Student: The target is an acyl-CoA thioester hydrolase from Tindallia: MQPVHSAVKDYRFYHQIRVRYPEVDMQQIVFNANYLTYLDMAWVEYLRNIGLDYGELLKNHEFDSVVAKVTMEYKKPARYDEVLDIYVRVPKLGNKSIPIHFTVCKEGTEEIVLEGEIFHVSYDFEKELSCPIPAFVEEKIRLFEGF

The starting minibinder is: MPDRARYIKGVNFSFNPDTKESTVEFEVSFGGRTYTFSLEGKDPNSDLALRIALEKLDRYIERLRS

The predicted pose of the binder on its target:
Amino acid sequence: MQPVHSAVKDYRFYHQIRVRYPEVDMQQIVFNANYLTYLDMAWVEYLRNIGLDYGELLKNHEFDSVVAKVTMEYKKPARYDEVLDIYVRVPKLGNKSIPIHFTVCKEGTEEIVLEGEIFHVSYDFEKELSCPIPAFVEEKIRLFEGF
Amino acid sequence: MPDRARYIKGVNFSFNPDTKESTVEFEVSFGGRTYTFSLEGKDPNSDLALRIALEKLDRYIERLRS
Repeated sequence: MQPVHSAVKDYRFYHQIRVRYPEVDMQQIVFNANYLTYLDMAWVEYLRNIGLDYGELLKNHEFDSVVAKVTMEYKKPARYDEVLDIYVRVPKLGNKSIPIHFTVCKEGTEEIVLEGEIFHVSYDFEKELSCPIPAFVEEKIRLFEGF
Repeated sequence: MPDRARYIKGVNFSFNPDTKESTVEFEVSFGGRTYTFSLEGKDPNSDLALRIALEKLDRYIERLRS
């Protein structure tokens, strides 16, 4: 078992979702690709939890990013109508990079469905170049995570 | 029709924003063996790239089963 993850106790935030019918196959198991959507949704909610409205930041060109890497390890299937706790943390920050760790558990348990990492790079779409993470974004993440 | 949830152990996506090159890689366990299936592209959308790669993986797995 190779952890790309933090232990559940290392997380300070999670977002809950209920698996809906469009998200599952004929065996009522979540399609592998739909987990990426869940992780992206939980990341937006993480940002909201620490006082950042990602939609407004994008609209105002205050903080943009690109996904440079996704790693997902599927441990167990999730099924229609199950509730998932999607844990999200940022274990460290680079000058331009935000590694995000995810652990997805069945509701109220430490039964792991998926462990993942999404690597965001701060980006200036007008210049088409990576750029440093804005100070106000970095500060809120550091304050929340305690590093 | 393959049951991907039973065979796919891991997914890696990478995208280089400077070169616009992308890669999707699957780790697949089938018939007691581990396989790596990789697909290169120029797709910045990780969700779309993943979905396209899954369709091609399905064809690959079908050949292994026959």

Tutor: All the structures and binding changes here come from computation, not from measurement.

Student: What do the binder changes G10R and E55R do?

Tutor: Predicted binding is stronger. G10, in the binder's first strand, only grazes the target, whereas arginine forms a salt bridge with target E73. That charge pairing is the likely benefit, although position 55, on the helix and without steady contact before or after, could also contribute. This mutant becomes the working design.

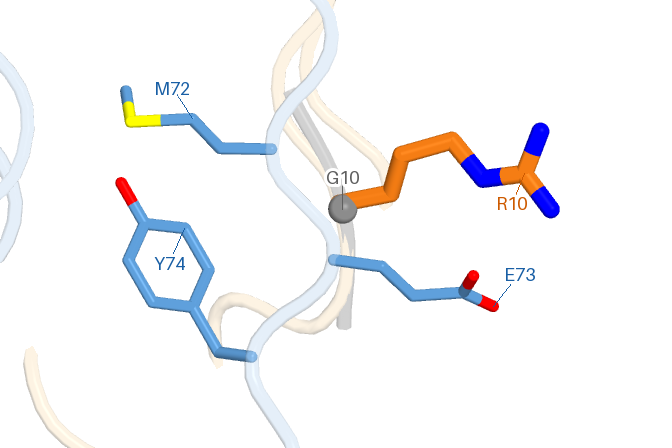
G10R is shown by target M72, E73 and Y74, with the old side chain gray, the new one orange and target residues blue. Each close-up shows one of several predicted models, with close polar atoms joined by dashes; the text counts only contacts that most of the models share.

Student: What about P17T, S46G and L54F?

Tutor: The predicted effect is neutral, so none is kept. Threonine preserves the loop's contact with target V66 and Y123. On the helix, glycine gives up light contacts with target L36 and V70, while phenylalanine extends from target A33 to N32, L36 and M72. Binder N12 loses its hydrogen bond to target T71. Gains and losses may cancel.

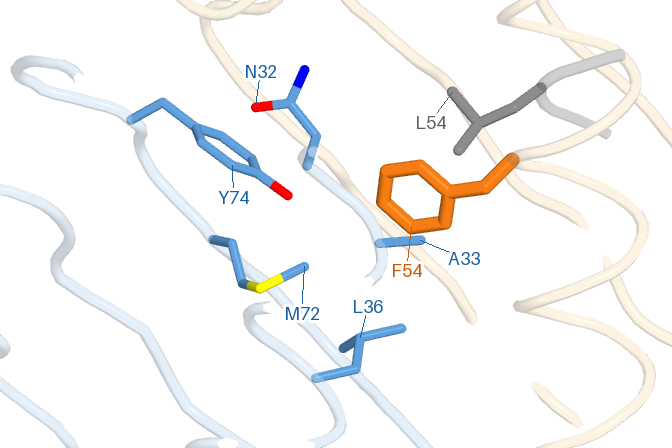
L54F is shown with target N32, A33, L36, M72 and Y74.

Student: And K9V, F13Q and L54I?

Tutor: Predicted binding is far weaker, and the mutant has no reliable bound arrangement. In the working design, K9 and F13 make backbone hydrogen bonds to target Y74 and V70, F13 rests against V67 and V70, and L54 meets A33. Putting polar glutamine on that hydrophobic patch is a plausible cause, but the changes cannot be separated.

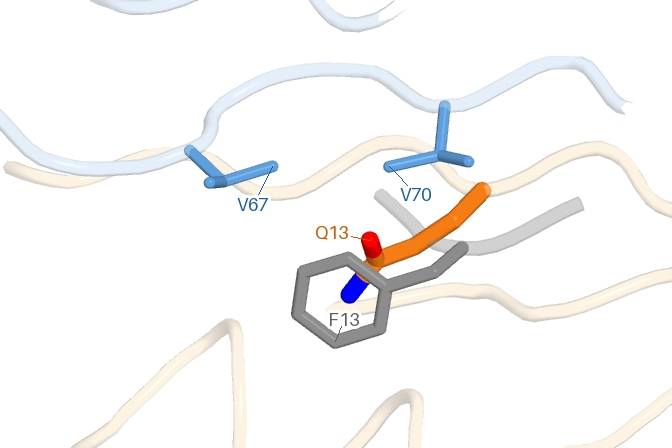
F13Q is shown with target V67 and V70.

Student: How does R6W with K20R and R51L fare?

Tutor: The predicted effect is strongly negative. Leucine loses R51's contact with target A33 and its hydrogen bond to N34, which a hydrocarbon side chain cannot make. Tryptophan, in the opening loop, brushes target N32 instead of Q27 and I29. Position 20 trades a hydrogen bond to target Y123 for a salt bridge with E128, but the binder shifts and its first strand loses contacts.

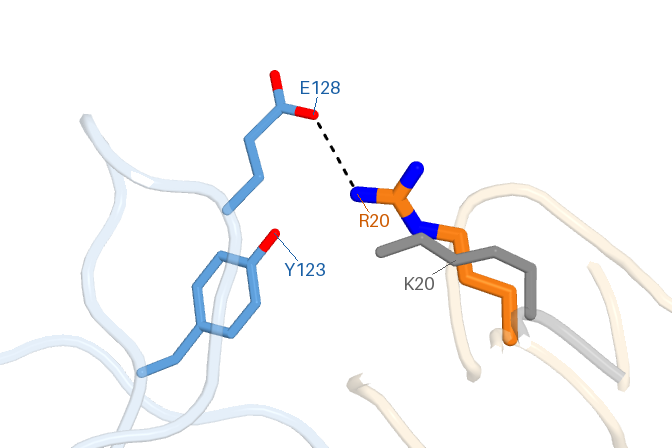
K20R is shown with target Y123 and E128.

Student: What happens with V11I, F15Y and L50I?

Tutor: This mutant has stronger predicted binding and becomes the working design. Positions 11 and 15 keep their backbone bonds to target M72 and A68. The larger I11 still lies against target M72 and Y74, perhaps filling the space better. I50 swaps firm contact with target A33 for light touches on A33, L36 and M72, and binder K20 now pairs with target E128 instead of Y123. No single change can take the credit.

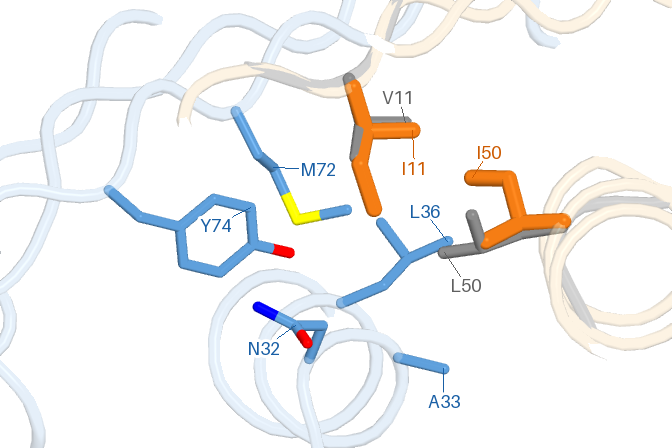
V11I and L50I are shown with target N32, A33, L36, M72 and Y74.

Student: And Y7D with S46P?

Tutor: The predicted effect is positive, and both join the working design. Position 7 has no lasting target contact either way. Serine 46 only skims target L36, V67 and V70, whereas proline settles against all three. Its nonpolar ring probably suits this patch, and proline is often comfortable at the start of a helix. Binder R6 also gains a hydrogen bond to target N32, and F13 reaches target K69.

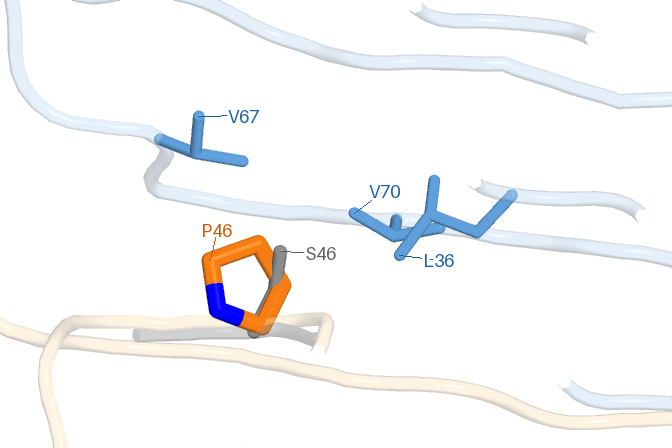
S46P is shown with target L36, V67 and V70.

Student: What do A5P, N12E and D47L do?

Tutor: Predicted binding is about the same, so they are not kept. Position 5 stays clear of the target. Glutamate leans on target K69 and T71 but loses N12's hydrogen bond to T71. Leucine sits more firmly than aspartate on target A33 and L36, while binder R51 lets go of A33 and N34. Added packing may offset the lost polar contacts.

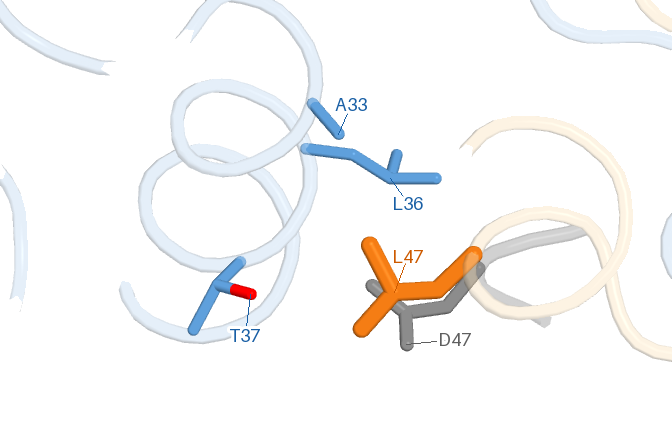
D47L is shown with target A33, L36 and T37.

Student: How about I8V, S14E and S29L?

Tutor: The predicted effect is neutral, and the working design stands. Valine, one carbon smaller than isoleucine, still meets target N32 and Y74. Position 14 remains only lightly in touch with target A68 and K69, and position 29, on the second strand, has no steady contact with either side chain.

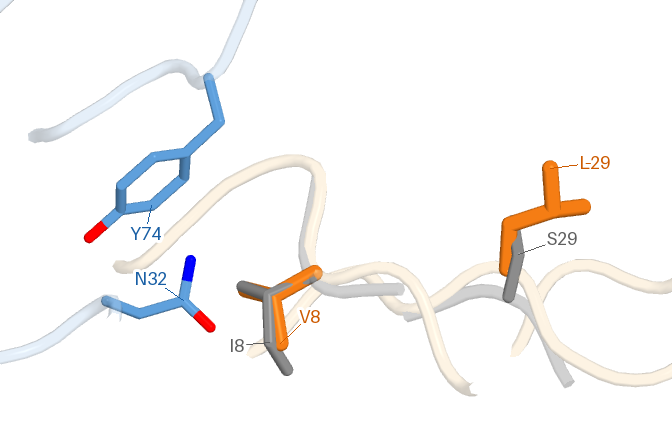
I8V and S29L are shown with target N32 and Y74.

Student: What comes of D3S, P46L and L54H?

Tutor: Much weaker predicted binding. Serine loses D3's faint touch on target Q27. Leucine 46 keeps target L36 and V70 but loses V67, and the more polar histidine leaves A33 for F31. The binder's links to target N32 from R6 and to E128 from K20 also go. The helix may fit less well with these side chains.

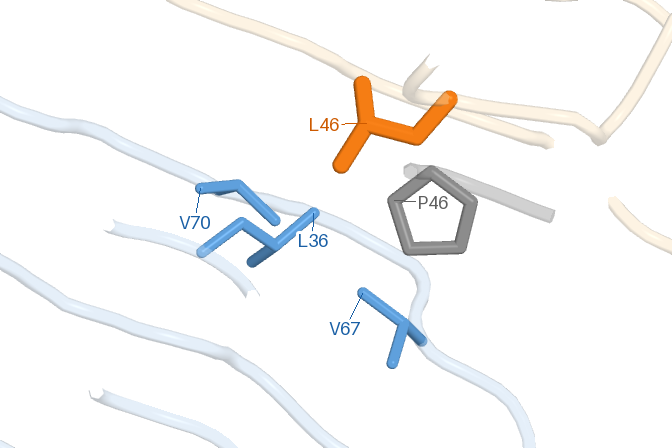
P46L is shown with target L36, V67 and V70.

Student: And I8V with D58Q?

Tutor: The predicted effect is strongly negative. Valine retains target N32 and Y74, and glutamine brushes F31 and N32 where aspartate had no steady contact. Elsewhere, binder I11 loses its packing against target M72, K20 loses its salt bridge, and binder D47 approaches the like charge of target D40. The changed positions themselves offer little explanation.

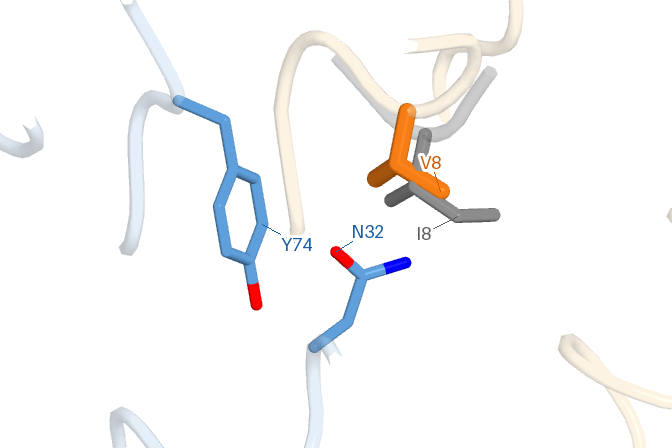
I8V is shown with target N32 and Y74.

Student: What about D3N and R4Q?

Tutor: Predicted binding is essentially unchanged, and neither is kept. D3's light touch on target Q27 and R4's contact with I29 both disappear, which suggests that this tip of the binder contributes little.

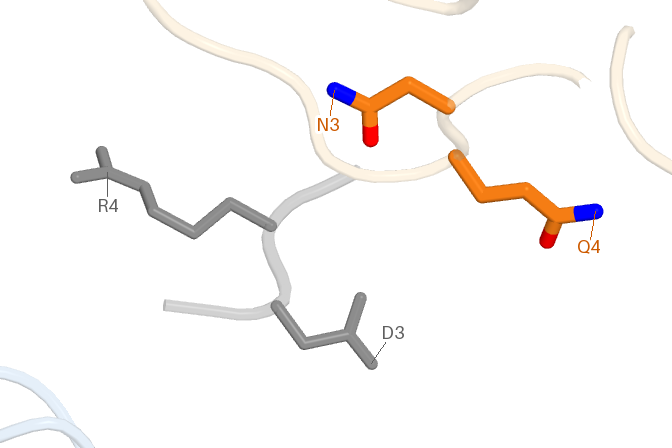
R4Q and D3N are shown with the old binder laid onto the new pose, and no target residue close enough to draw.

Student: How do R6L, Y15W and P46F fare?

Tutor: Predicted binding is far weaker. Leucine cannot replace R6's hydrogen bond to target N32. Tryptophan keeps the backbone bond to target A68, and phenylalanine still covers L36, V67 and V70, but binder P17 loses target Y123. The lost bond or the extra bulk could be responsible; covering the same residues need not mean fitting them equally well.

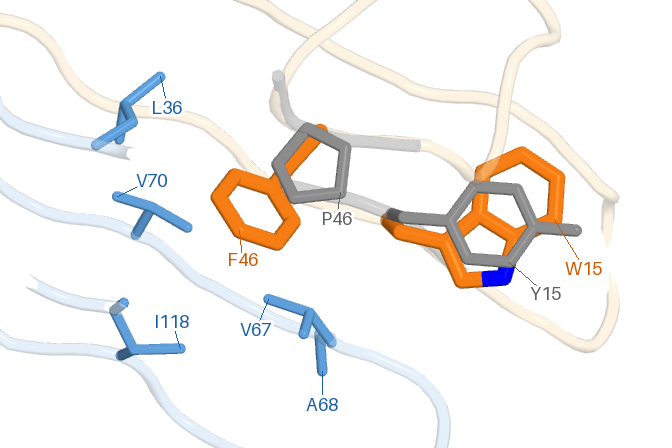
P46F and Y15W are shown with target L36, V67, A68, V70 and I118.

Student: And R4Y, R10N and I11F?

Tutor: The predicted effect is strongly negative. Tyrosine keeps the contact with target I29. R10 lies against target E73 in the working design, and the short, uncharged asparagine only grazes it. Phenylalanine keeps the backbone bond and packing with target M72 but exchanges Y74 for V70. The binder shifts, possibly because the ring fits poorly or the charge attraction is gone.

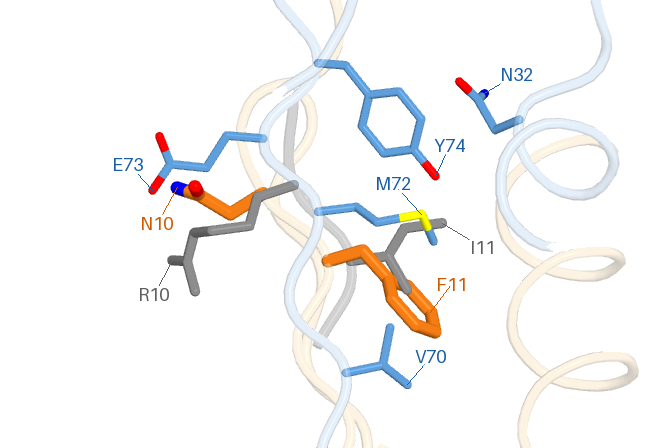
I11F and R10N are shown with target N32, V70, M72, E73 and Y74.

Student: What happens with R10L and I11V?

Tutor: Predicted binding is much weaker. Leucine leaves target E73 for M72 and gains a hydrogen bond involving the backbone with Y74. Valine keeps its backbone bond but no longer nestles against target M72 and Y74. The binder shifts, and K9 loses its backbone pairing with target Y74. Both mutants that remove R10 suffer, consistent with a positive charge suiting E73, though both also alter position 11.

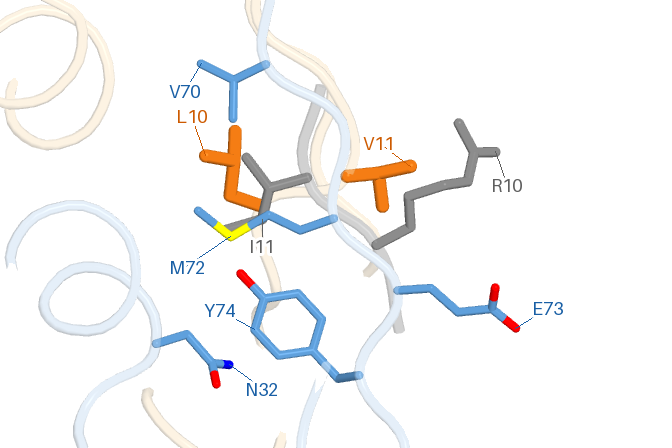
I11V and R10L are shown with target N32, V70, M72, E73 and Y74.

Student: What about I8V with D47L?

Tutor: The predicted effect is strongly negative. Valine still meets target N32 and Y74, and leucine presses against L36 and V67, where aspartate only skimmed A33, L36 and T37. Binder R6, F13 and K20 lose target N32, K69 and E128, respectively. Each change has appeared in a neutral mutant, so their cost seems to depend on context.

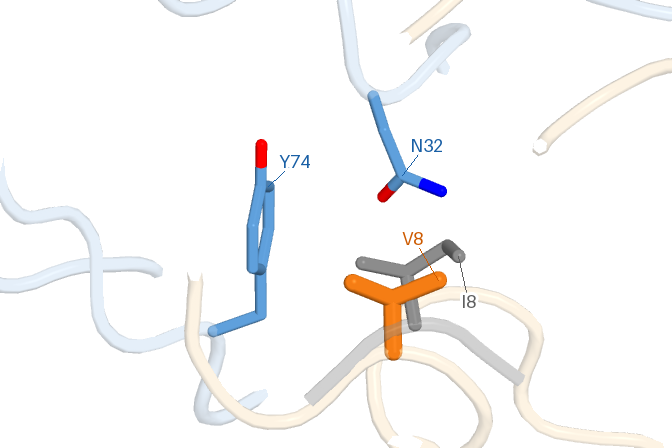
I8V is shown with target N32 and Y74.

Student: And I8V with S14E?

Tutor: Predicted binding is far weaker. Both positions keep their contacts, yet the binder shifts, losing I11's packing against target M72, F13's against K69 and K20's salt bridge. The same pair is neutral when S29L accompanies it. Since position 29 has no steady target contact, the contacts do not explain that difference.

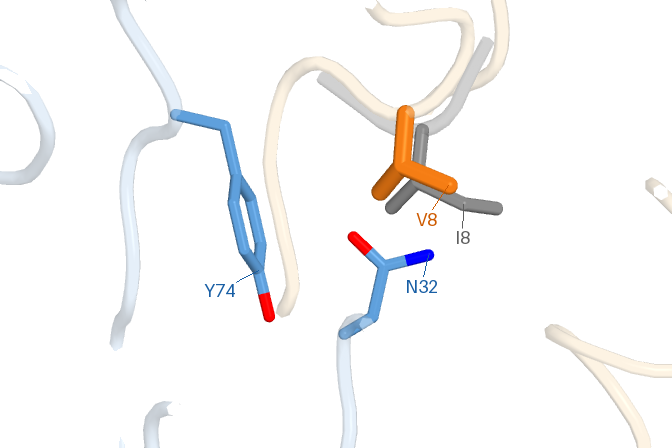
I8V is shown with target N32 and Y74.

Student: What do K9F and L54I do?

Tutor: Their predicted effect is strongly negative. Phenylalanine keeps the backbone bond to target Y74, and isoleucine adds N32 to its contact with A33. However, the binder shifts, R6 loses target N32, and I11 loses its packing against M72. Isoleucine branches close to the backbone and may suit the helix less than leucine, but both mutants carrying it also replace K9.

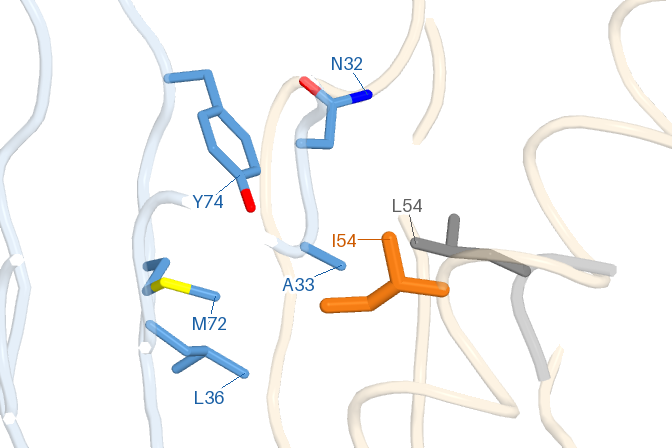
L54I is shown with target N32, A33, L36, M72 and Y74.

Student: And I11V with N12V?

Tutor: Predicted binding stays about level, so neither is kept. V11 retains the backbone bond to target M72 and the contact with Y74, but no longer lies against M72. V12 replaces the hydrogen bond to target T71 with light touches on K69, V70 and T71. That bond appears dispensable, and the tolerance of V11 here points toward R10L in the earlier pair.

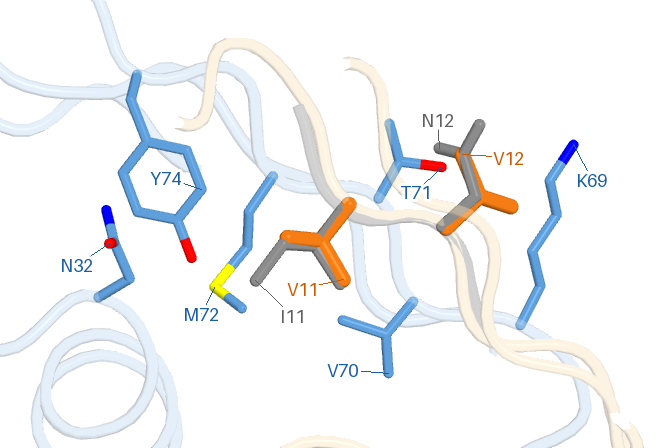
I11V and N12V are shown with target N32, K69, V70, T71, M72 and Y74.

Student: Which design is best overall?

Tutor: The working design, carrying Y7D, G10R, V11I, F15Y, S46P, L50I and E55R. Its predicted binding is far stronger than at the start, and its interface is modelled with confidence: MPDRARDIKRINFSYNPDTKESTVEFEVSFGGRTYTFSLEGKDPNPDLAIRIALRKLDRYIERLRS

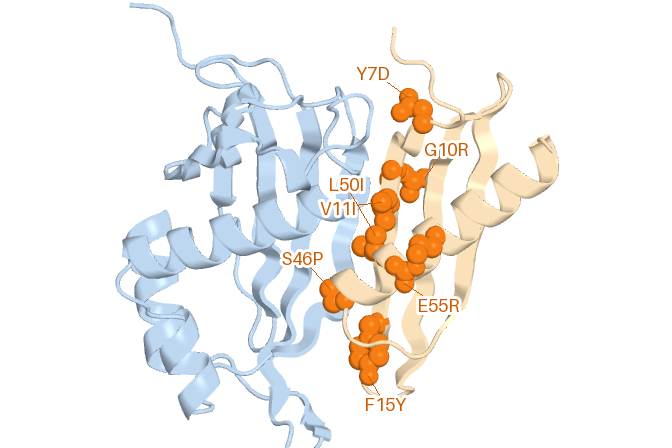
The whole final complex is shown with the target pale blue, the binder pale orange and side chains that differ from the start as orange spheres.

Student: What does this target want from a binder?

Tutor: The predictions favor a strand whose backbone at positions 9, 11, 13 and 15 pairs with target Y74, M72, V70 and A68. Along it, they favor isoleucine at 8 against target N32 and Y74, arginine at 10 beside E73, a modest branched side chain at 11, and phenylalanine at 13 over V67 and V70.

On the helix, they favor compact proline at 46 against target L36, V67 and V70, arginine at 51 by N34, and a hydrophobic residue such as leucine at 54 on A33. Binder R6, P17 and K20 add contacts with target N32, V66 and Y123, and E128, respectively, while positions 3, 4 and 12 appear tolerant.

The predictions argue against bulk at 11 or 46, polar residues at 13 or 54, and removing R6, K9, R10 or R51; shortening I8 is risky too. These preferences are inferred from changes made in combination, so none is established in isolation.